# Designing an antibody against a bacterial Rieske domain protein

A phenylalanine stands out from a strand of this target, a bacterial Rieske domain-containing protein, with acidic residues nearby and a proline-bearing strand alongside. The binder is an antibody Fv whose heavy (HC) and light (LC) chains are each numbered sequentially. All structures and outcomes here are computed from models of the interface, and none is measured.

Target: MSEVEYHPVAKVGDLGEEDVMAVFVGEEEIALYNIEGQYFATHGICTHEDIGLADGFVEGDLIECPLHSACFEIKTGKAVTPPAEIDLKTYPVKVEGDTIYVGVEQSI

Starting design: VH: QVQLVQSGAEVKKPGSSVKVSCKASGYIFSRFNINWVRQAPGQGLEWIGQINPSSGGTNYNAKFQGRVTITVDKSTTTAYMELSSLRSEDTAVYFCAGNYNNEFLNYLAYWGQGTTVTVSS VL: DIQMTQSPSSLSASVGDRVTITCKASQDIDKFLAWYQQKPGKAPKFLIYYAGFRGWGVPDRFSGSGSGTDFTLTISSLQPEDFATYFCQQYDSSPPTFGQGTKLEIK

Computed backbone of the complex, before any changes:
């Protein structure tokens, strides 16, 4: 069994609406999104190529990879358009005070 | 695997300069600031300065301002620290260390193996 | 500059002991405090960030706590490989500054 451990990654003021930033838990890059004041997180590297999604473009509920125009649904990680065929891992997000936390499963 | 690999040991005379390199691999280079920290024999750790490889912006400890220059070569993912007007008290091990560019992650996550610089007549 | 003061400067302990090292900041640094382990002839190794979050692969016998000015590192059951020097470091304000270190020796 694994437990979810929440790690602080950003302050609310660090990420504007309809935008994305890179954050990290351990060596794992995670893309953090602000969609209409709610925060979401996916694996930070496009599943098609080794390209950071934080350098991509948020449009509505989609994140577009900067290199190949692969799109993923932010809230679910679902691959939406070719060449994206493999979904992104998602992570739970919570806000306590002004601090944003990302939940990661403990590997034991 | 994130790795920081530093250049070899140096023996220098007072008044000269030393330039230490730090080759980074195993991560997106723009995600990390590269820091330099030194440790004199039997002493604690002293932060020298850092560089943001995306902006090229540097920040130096006031103690070293005017004597230190930190640079980066993006094409080789290598950072450099040059310390001039060396004195015997500059004898130390010099480490490069990386932090993710995020306020919660400004601790030094990854460290090079260290470069011994000896300043003697 | 923010001064970081560690206590004790050194201590002797036995395998299996619970060890506590303290770190005091000269001003409020919130929770922006890291701990490092350093063995002779080696680079420091990152252990804990934001006062209490373990780095990847750090054994769970290491724990940190505190906020504001007073911080602790605890090793719940000392192992042979834990004999080293430990440093705290604030990263609230530039320049980042380190405590003077605590040398942990085997008794």
């Amino acid at each position: 069994m694994s437990e979810v451990e929440y790690h602080p990654v950003a302050k609310v003021g660090d990420l504007g609406e309809e935008d994305v930033m890179a954050v990290f838990v351990g060596e794992e890059e995670i893309a953090l999104y602000n969609i209409e004041g709610q925060y979401f997180a996916t694996h930070g590297i496009c599943t098609h190529e080794d390209i950071g999604l934080a350098d991509g473009f948020v449009e509505g509920d989609l994140i577009e990879c900067p290199l190949h125009s692969a799109c993923f649904e932010i809230k679910t990680g679902k691959a939406v358009t070719p060449p994206a065929e493999i979904d992104l891992k998602t992570y739970p997000v919570k806000v306590e005070g002004d601090t944003i936390y990302v939940g990661v499963e403990q590997s034991i | 695997q994130v790795q920081l690999v530093q250049s070899g040991a140096e023996v220098k005379k007072p008044g000269s300069s030393v330039k230490v390199s730090c080759k980074a691999s195993g991560y997106i280079f723009s995600r990390f600031n590269i820091n330099w920290v030194r440790q004199a024999p039997g002493q604690g750790l002293e932060w020298i300065g850092q560089i943001n490889p995306s902006s090229g912006g540097t920040n130096y400890n006031a103690k070293f301002q005017g004597r230190v220059t930190i640079t980066v070569d993006k094409s080789t993912t290598t950072a450099y620290m040059e310390l001039s007007s060396l004195r015997s008290e500059d004898t130390a091990v010099y480490f490069c260390a990386g932090n993710y560019n995020n306020e919660f992650l400004n601790y030094l996550a990854y460290w090079g193996q260290g470069t011994t610089v000896t300043v003697s007549s | 500059d923010i001064q970081m003061t560690q206590s004790p400067s050194s201590l002797s302990a036995s395998v299996g002991d619970r060890v506590t090292i303290t770190c005091k900041a000269s001003q409020d640094i919130d929770k922006f405090l890291a701990w490092y382990q350093q063995k002779p002839g080696k680079a420091p190794k990152f252990l804990i960030y934001y006062a209490g979050f373990r780095g990847w692969g750090v054994p769970d016998r290491f724990s940190g706590s505190g906020s504001g000015t007073d911080f602790t590192l605890t090793i719940s059951s000392l192992q042979p490989e834990d004999f080293a020097t430990y440093f705290c470091q604030q990263y609230d304000s530039s320049p980042p500054t380190f405590g003077q270190g605590t040398k942990l020796e085997i008794k």

Each variant is compared with the template, the best design so far. Residues marked HC or LC belong to the binder, and all others to the target.

## HC I28L and LC Y50I

Q: What happens with HC I28L in CDR-H1 and LC Y50I in CDR-L2?

A: The pair is predicted to be damaging. HC Ile28 only grazes Glu29 and Ile45, while LC Tyr50 rests against Pro8. The variant cannot be placed reliably, so its contacts offer no explanation.

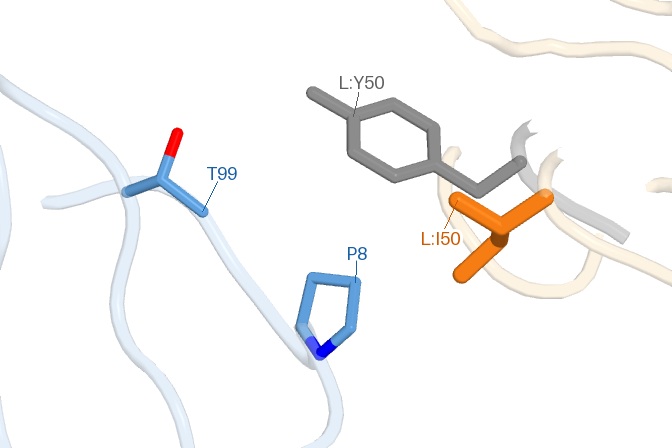
LC Y50I near Pro8 and Thr99, with the old side chain gray, the new one orange and target residues blue. Here and below, any dashes link polar atoms that lie close in one sampled model; the discussion ignores those that don't recur across predictions.

## HC L105V

Q: What does shortening a CDR-H3 side chain with HC L105V do?

A: This swap is predicted to be advantageous, and the variant becomes the template. Leucine and valine both lie against Phe24, so the contacts do not explain the gain.

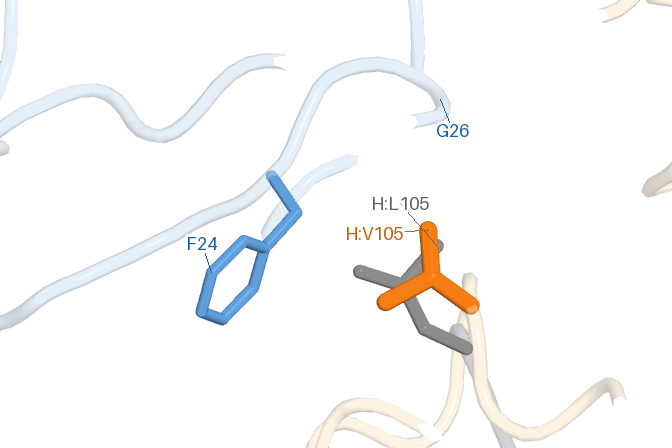
HC L105V beside Phe24 and Gly26.

## HC V105Q and HC Y107F

Q: How do HC V105Q and HC Y107F, both in CDR-H3, fare?

A: They are predicted to be advantageous, and both carry forward. HC Gln105 keeps valine's contact with Phe24, reaches Val9 and hydrogen-bonds to the Phe24 backbone. An amide plausibly suits the strand's free backbone groups. HC Val2 and HC Tyr100 also gain hydrogen bonds, to Glu27 and Gly26. HC 107 makes no lasting contact either way, but its share cannot be separated.

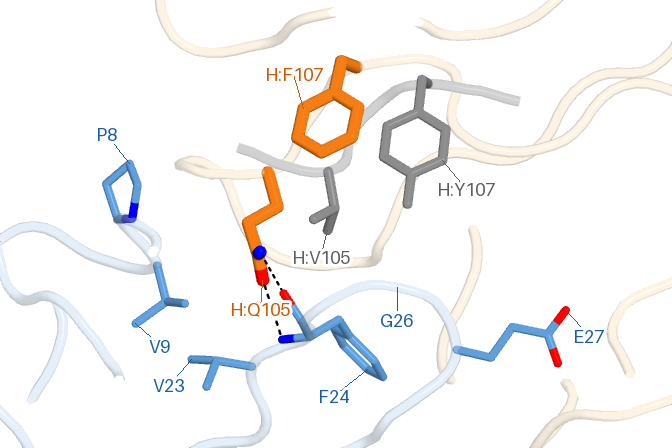
HC V105Q and HC Y107F with Val9, Phe24, Gly26 and Glu27.

## HC Q105R

Q: What about a positive charge there, with HC Q105R?

A: The prediction is severely damaging. Arginine still touches Phe24, but leaves Val9 and bonds to the backbone of Gly26 instead of Phe24. HC Tyr100 and HC Tyr110 lose their own bonds to Gly26, suggesting that the longer side chain disrupts its neighbours.

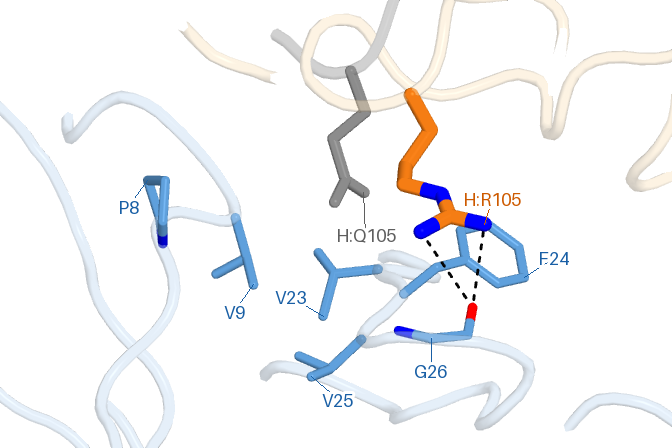
HC Q105R with Val9, Phe24 and Gly26.

## HC Y110W

Q: How does a larger ring in CDR-H3, HC Y110W, compare?

A: It is predicted to be tolerated, and the template stays. Tyrosine hydrogen-bonds to the Gly26 backbone and leans on Glu27, whereas tryptophan only brushes them. Those contacts appear dispensable.

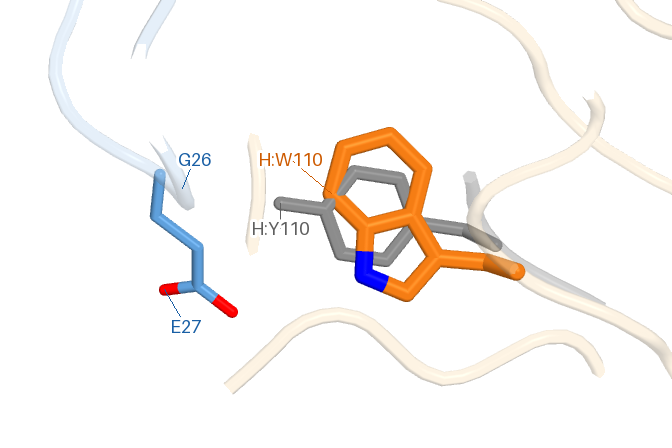
HC Y110W beside Gly26 and Glu27.

## HC Y100R and LC R54L

Q: What follows from HC Y100R in CDR-H3 with LC R54L in CDR-L2?

A: Together they are predicted to be very damaging. HC Arg100 keeps tyrosine's Phe24 contact and Gly26 bond, while LC Leu54 gives up a faint touch on Glu5 and His7. HC Glu103 gains a salt bridge with Lys11, but HC Val2 leaves Glu27 and HC Asn102 trades the Ala22 backbone for that of Val9. Neither swap can be singled out.

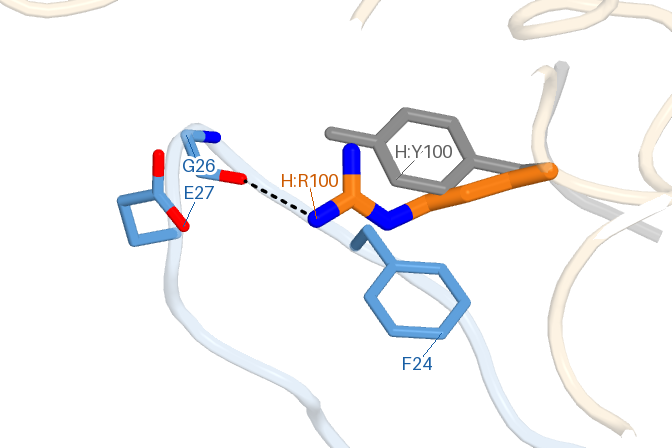
HC Y100R with Phe24, Gly26 and Glu27.

## HC N102D and HC F104M

Q: What if CDR-H3 takes HC N102D and HC F104M?

A: A damaging effect is predicted. The hydrogen bond from HC 102 moves from the Ala22 backbone to that of Phe24. HC Met104 keeps Pro8, Val9 and Ala10 but loses Lys11 and Thr99. A flexible chain may cover this patch less well than a ring, though an added negative charge on an acidic target could also matter.

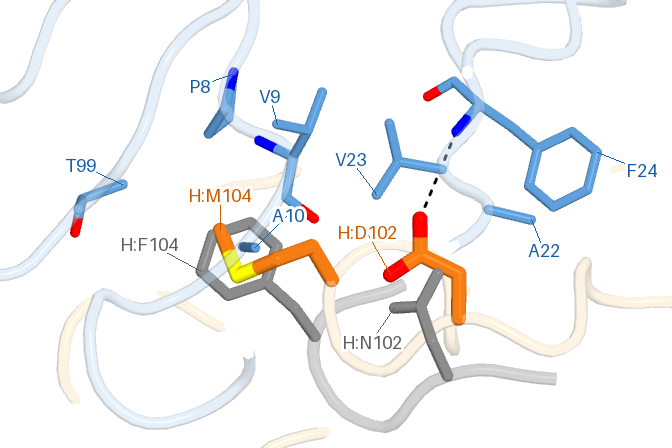
HC F104M and HC N102D with Pro8, Val9, Ala10, Ala22, Phe24 and Thr99.

## HC R31K and HC Q105M

Q: How does HC R31K in CDR-H1 fare alongside HC Q105M?

A: This variant is predicted to be strongly damaging. HC Arg31 lies against Ala22, Phe24 and Glu29 and forms salt bridges with Glu29 and Asp55. Lysine, lacking the broad guanidinium group, keeps only the Glu29 bridge. HC Met105 touches Phe24 but loses Val9 and the backbone bond. Either loss could be responsible.

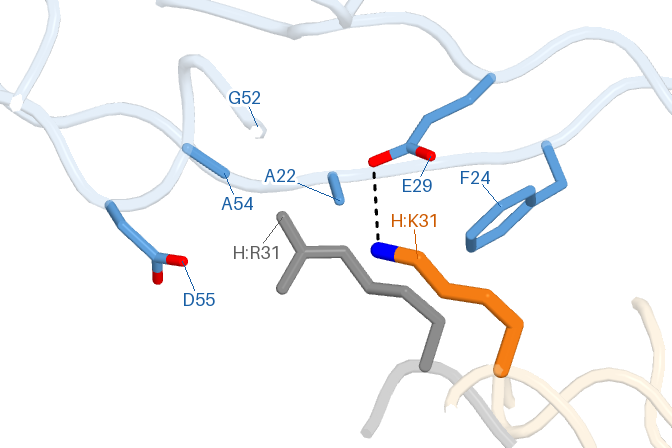
HC R31K with Ala22, Phe24, Glu29 and Asp55.

## HC Q105E and LC Y49P

Q: What comes of HC Q105E with the framework swap LC Y49P?

A: The combination is predicted to be highly damaging, and the pose shifts. HC Glu105 retains the Phe24 contact and backbone bond but loses Val9. LC Tyr49 touches Pro8 and bonds to its backbone, whereas proline merely skims His7. Proline may distort the framework strand, and glutamate may be unwelcome on this acidic surface.

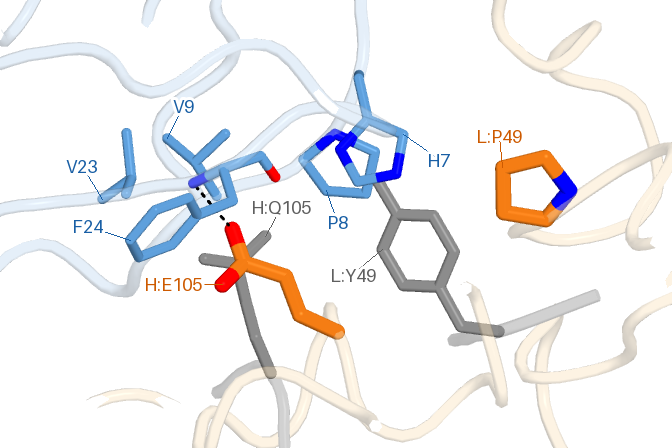
HC Q105E and LC Y49P with His7, Pro8, Val9 and Phe24.

## LC W56S

Q: What does trimming CDR-L2 with LC W56S do?

A: The swap is predicted to be tolerated, leaving the template unchanged. Tryptophan rests on Gly26 and Val104, while serine scarcely reaches Gly26, and HC Val2 loses Glu27. These contacts seem to add little in this template.

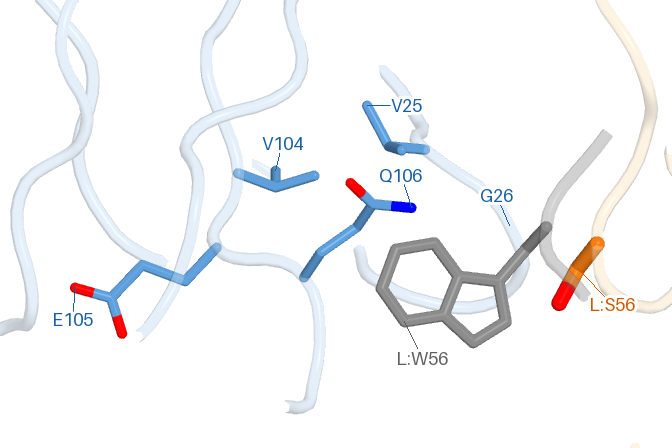
LC W56S with Gly26, Val104 and Gln106.

## HC N102H

Q: And HC N102H on its own?

A: Histidine is predicted to be damaging. It replaces asparagine's bond to the Ala22 backbone with one to the Val9 backbone, and touches Ala10 and Met21. The added contact does not pay off, which suggests that a small amide directed at Ala22 fits better.

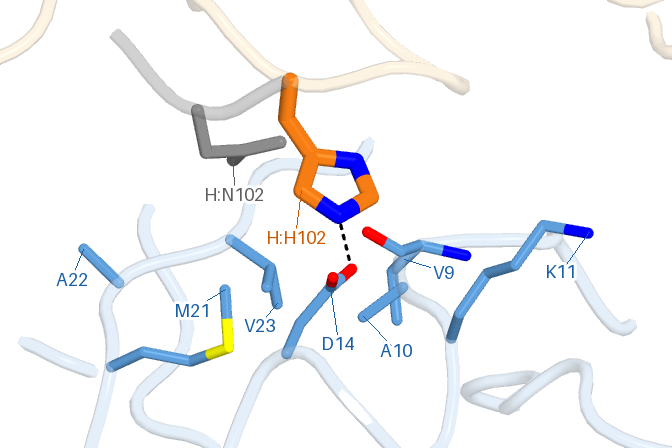
HC N102H with Val9, Ala10, Met21 and Ala22.

## HC R31K and HC Q105L

Q: What happens when HC R31K is paired with HC Q105L?

A: The predicted result is severely damaging. HC Lys31 keeps Glu29 but gives up Asp55, Ala22 and Phe24. HC Leu105 meets Phe24 without reaching Val9, and its side chain cannot hydrogen-bond. With lysine again paired with another swap, its own cost remains unknown.

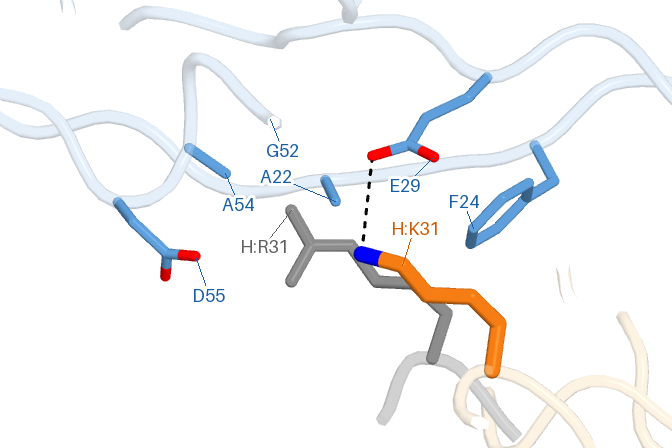
HC R31K beside Ala22, Phe24, Glu29 and Asp55.

## HC R31V and HC Y110W

Q: How do HC R31V and HC Y110W perform together?

A: They are predicted to be very damaging. HC Val31 touches only Phe24, losing the salt bridges to Glu29 and Asp55. HC Trp110 stays against Glu27 without the Gly26 bond. Since HC Y110W alone is tolerated, losing arginine is the likely cause.

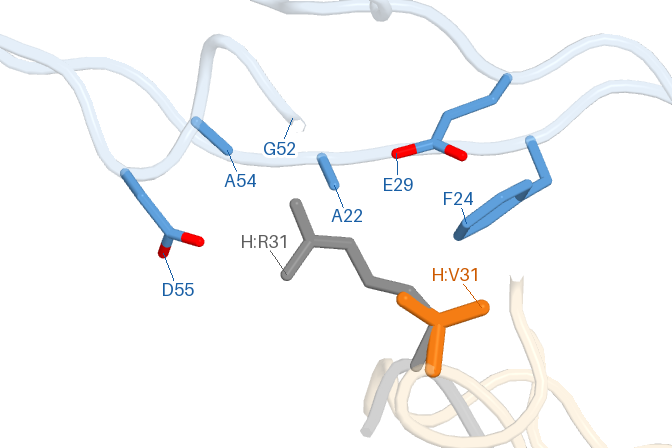
HC R31V with Ala22, Phe24, Glu29 and Asp55.

## HC Y100G

Q: What if HC Y100G removes that side chain altogether?

A: Glycine is predicted to be damaging. The Phe24 contact and Gly26 bond vanish, and the pose shifts, with HC Phe32 now meeting Phe24. Lost contact and a looser loop are both plausible causes.

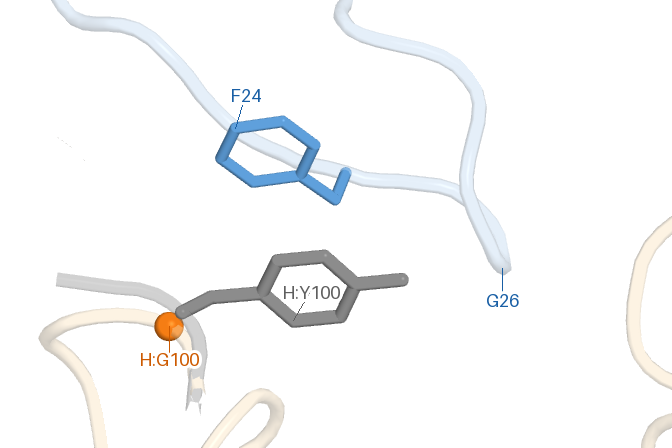
HC Y100G near Phe24 and Gly26.

## HC Y100P and LC Y49F

Q: What is the effect of HC Y100P with LC Y49F?

A: The pair is predicted to be advantageous and becomes the template. HC Pro100 keeps the Phe24 contact without the Gly26 bond, and LC Phe49 loses the Pro8 bond and only grazes that residue. Elsewhere HC Phe32 reaches Phe24, HC Ile28 meets Ile45 and LC Trp56 meets His7, while HC Phe104 leaves Thr99. Proline may stiffen CDR-H3 in a useful shape, though neither swap is tested alone.

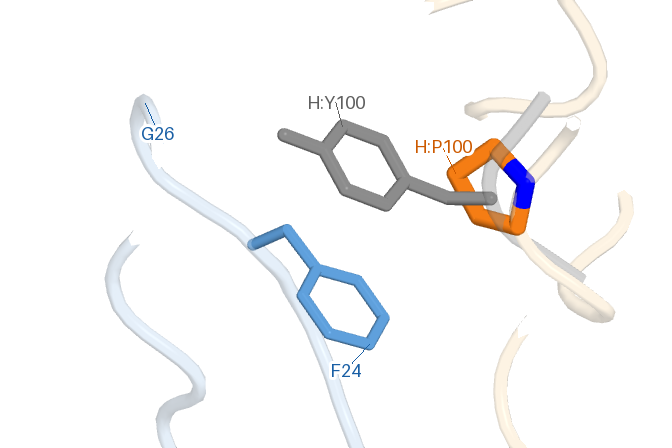
HC Y100P near Phe24 and Gly26.

## HC F32L and HC F104H

Q: What about HC F32L in CDR-H1 with HC F104H?

A: These swaps are predicted to be damaging, with a shift in pose. HC Leu32 loses Phe24, and HC His104 keeps Pro8 but leaves Val9, Ala10 and Lys11. Both give up a phenyl ring, so reduced nonpolar contact is a reasonable explanation.

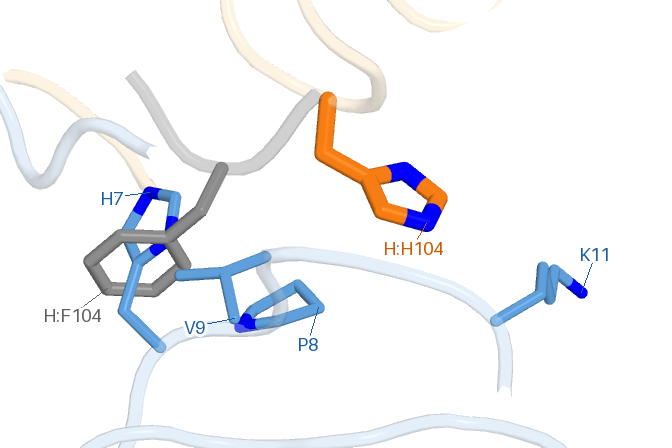
HC F104H with His7, Pro8, Val9 and Lys11, the old binder laid onto the new pose.

## The final design

The best design carries HC Y100P, HC L105Q, HC Y107F and LC Y49F. It is predicted to be far better than the start, with moderate confidence in the modelled interface.

Final design: VH: QVQLVQSGAEVKKPGSSVKVSCKASGYIFSRFNINWVRQAPGQGLEWIGQINPSSGGTNYNAKFQGRVTITVDKSTTTAYMELSSLRSEDTAVYFCAGNPNNEFQNFLAYWGQGTTVTVSS VL: DIQMTQSPSSLSASVGDRVTITCKASQDIDKFLAWYQQKPGKAPKFLIFYAGFRGWGVPDRFSGSGSGTDFTLTISSLQPEDFATYFCQQYDSSPPTFGQGTKLEIK

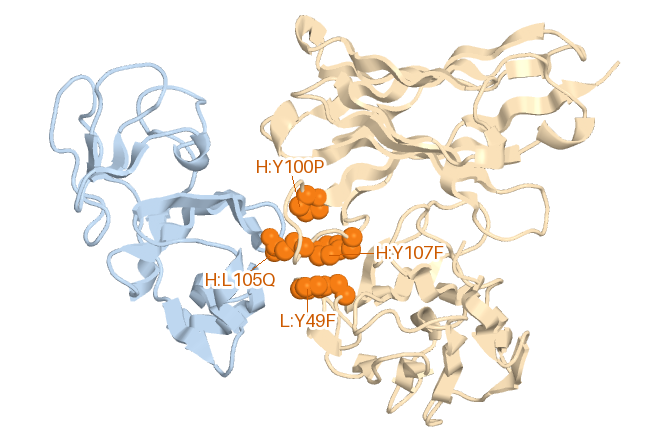
The final complex, with the target pale blue, the binder pale orange and side chains that differ from the start as orange spheres.

## What this target wants

The predictions favor surrounding Phe24, here with HC Arg31, HC Phe32, HC Pro100 and HC Gln105. At HC 31 they favor arginine, which reaches Glu29 and Asp55 together. At HC 105 they favor glutamine, which touches Val9 while bonding to the Phe24 backbone. HC 102 appears to suit a small amide facing Ala22, and HC 104 a phenyl ring across Pro8 to Lys11, although the evidence for that ring comes from paired swaps.

The models argue against arginine at HC 105, histidine at HC 102 and glycine at HC 100. Less directly, they discourage replacing HC Arg31, adding acidic residues to CDR-H3 or putting proline at LC 49. HC 110 and LC 56 look more forgiving. Extra contacts or hydrogen bonds do not by themselves ensure better predicted binding.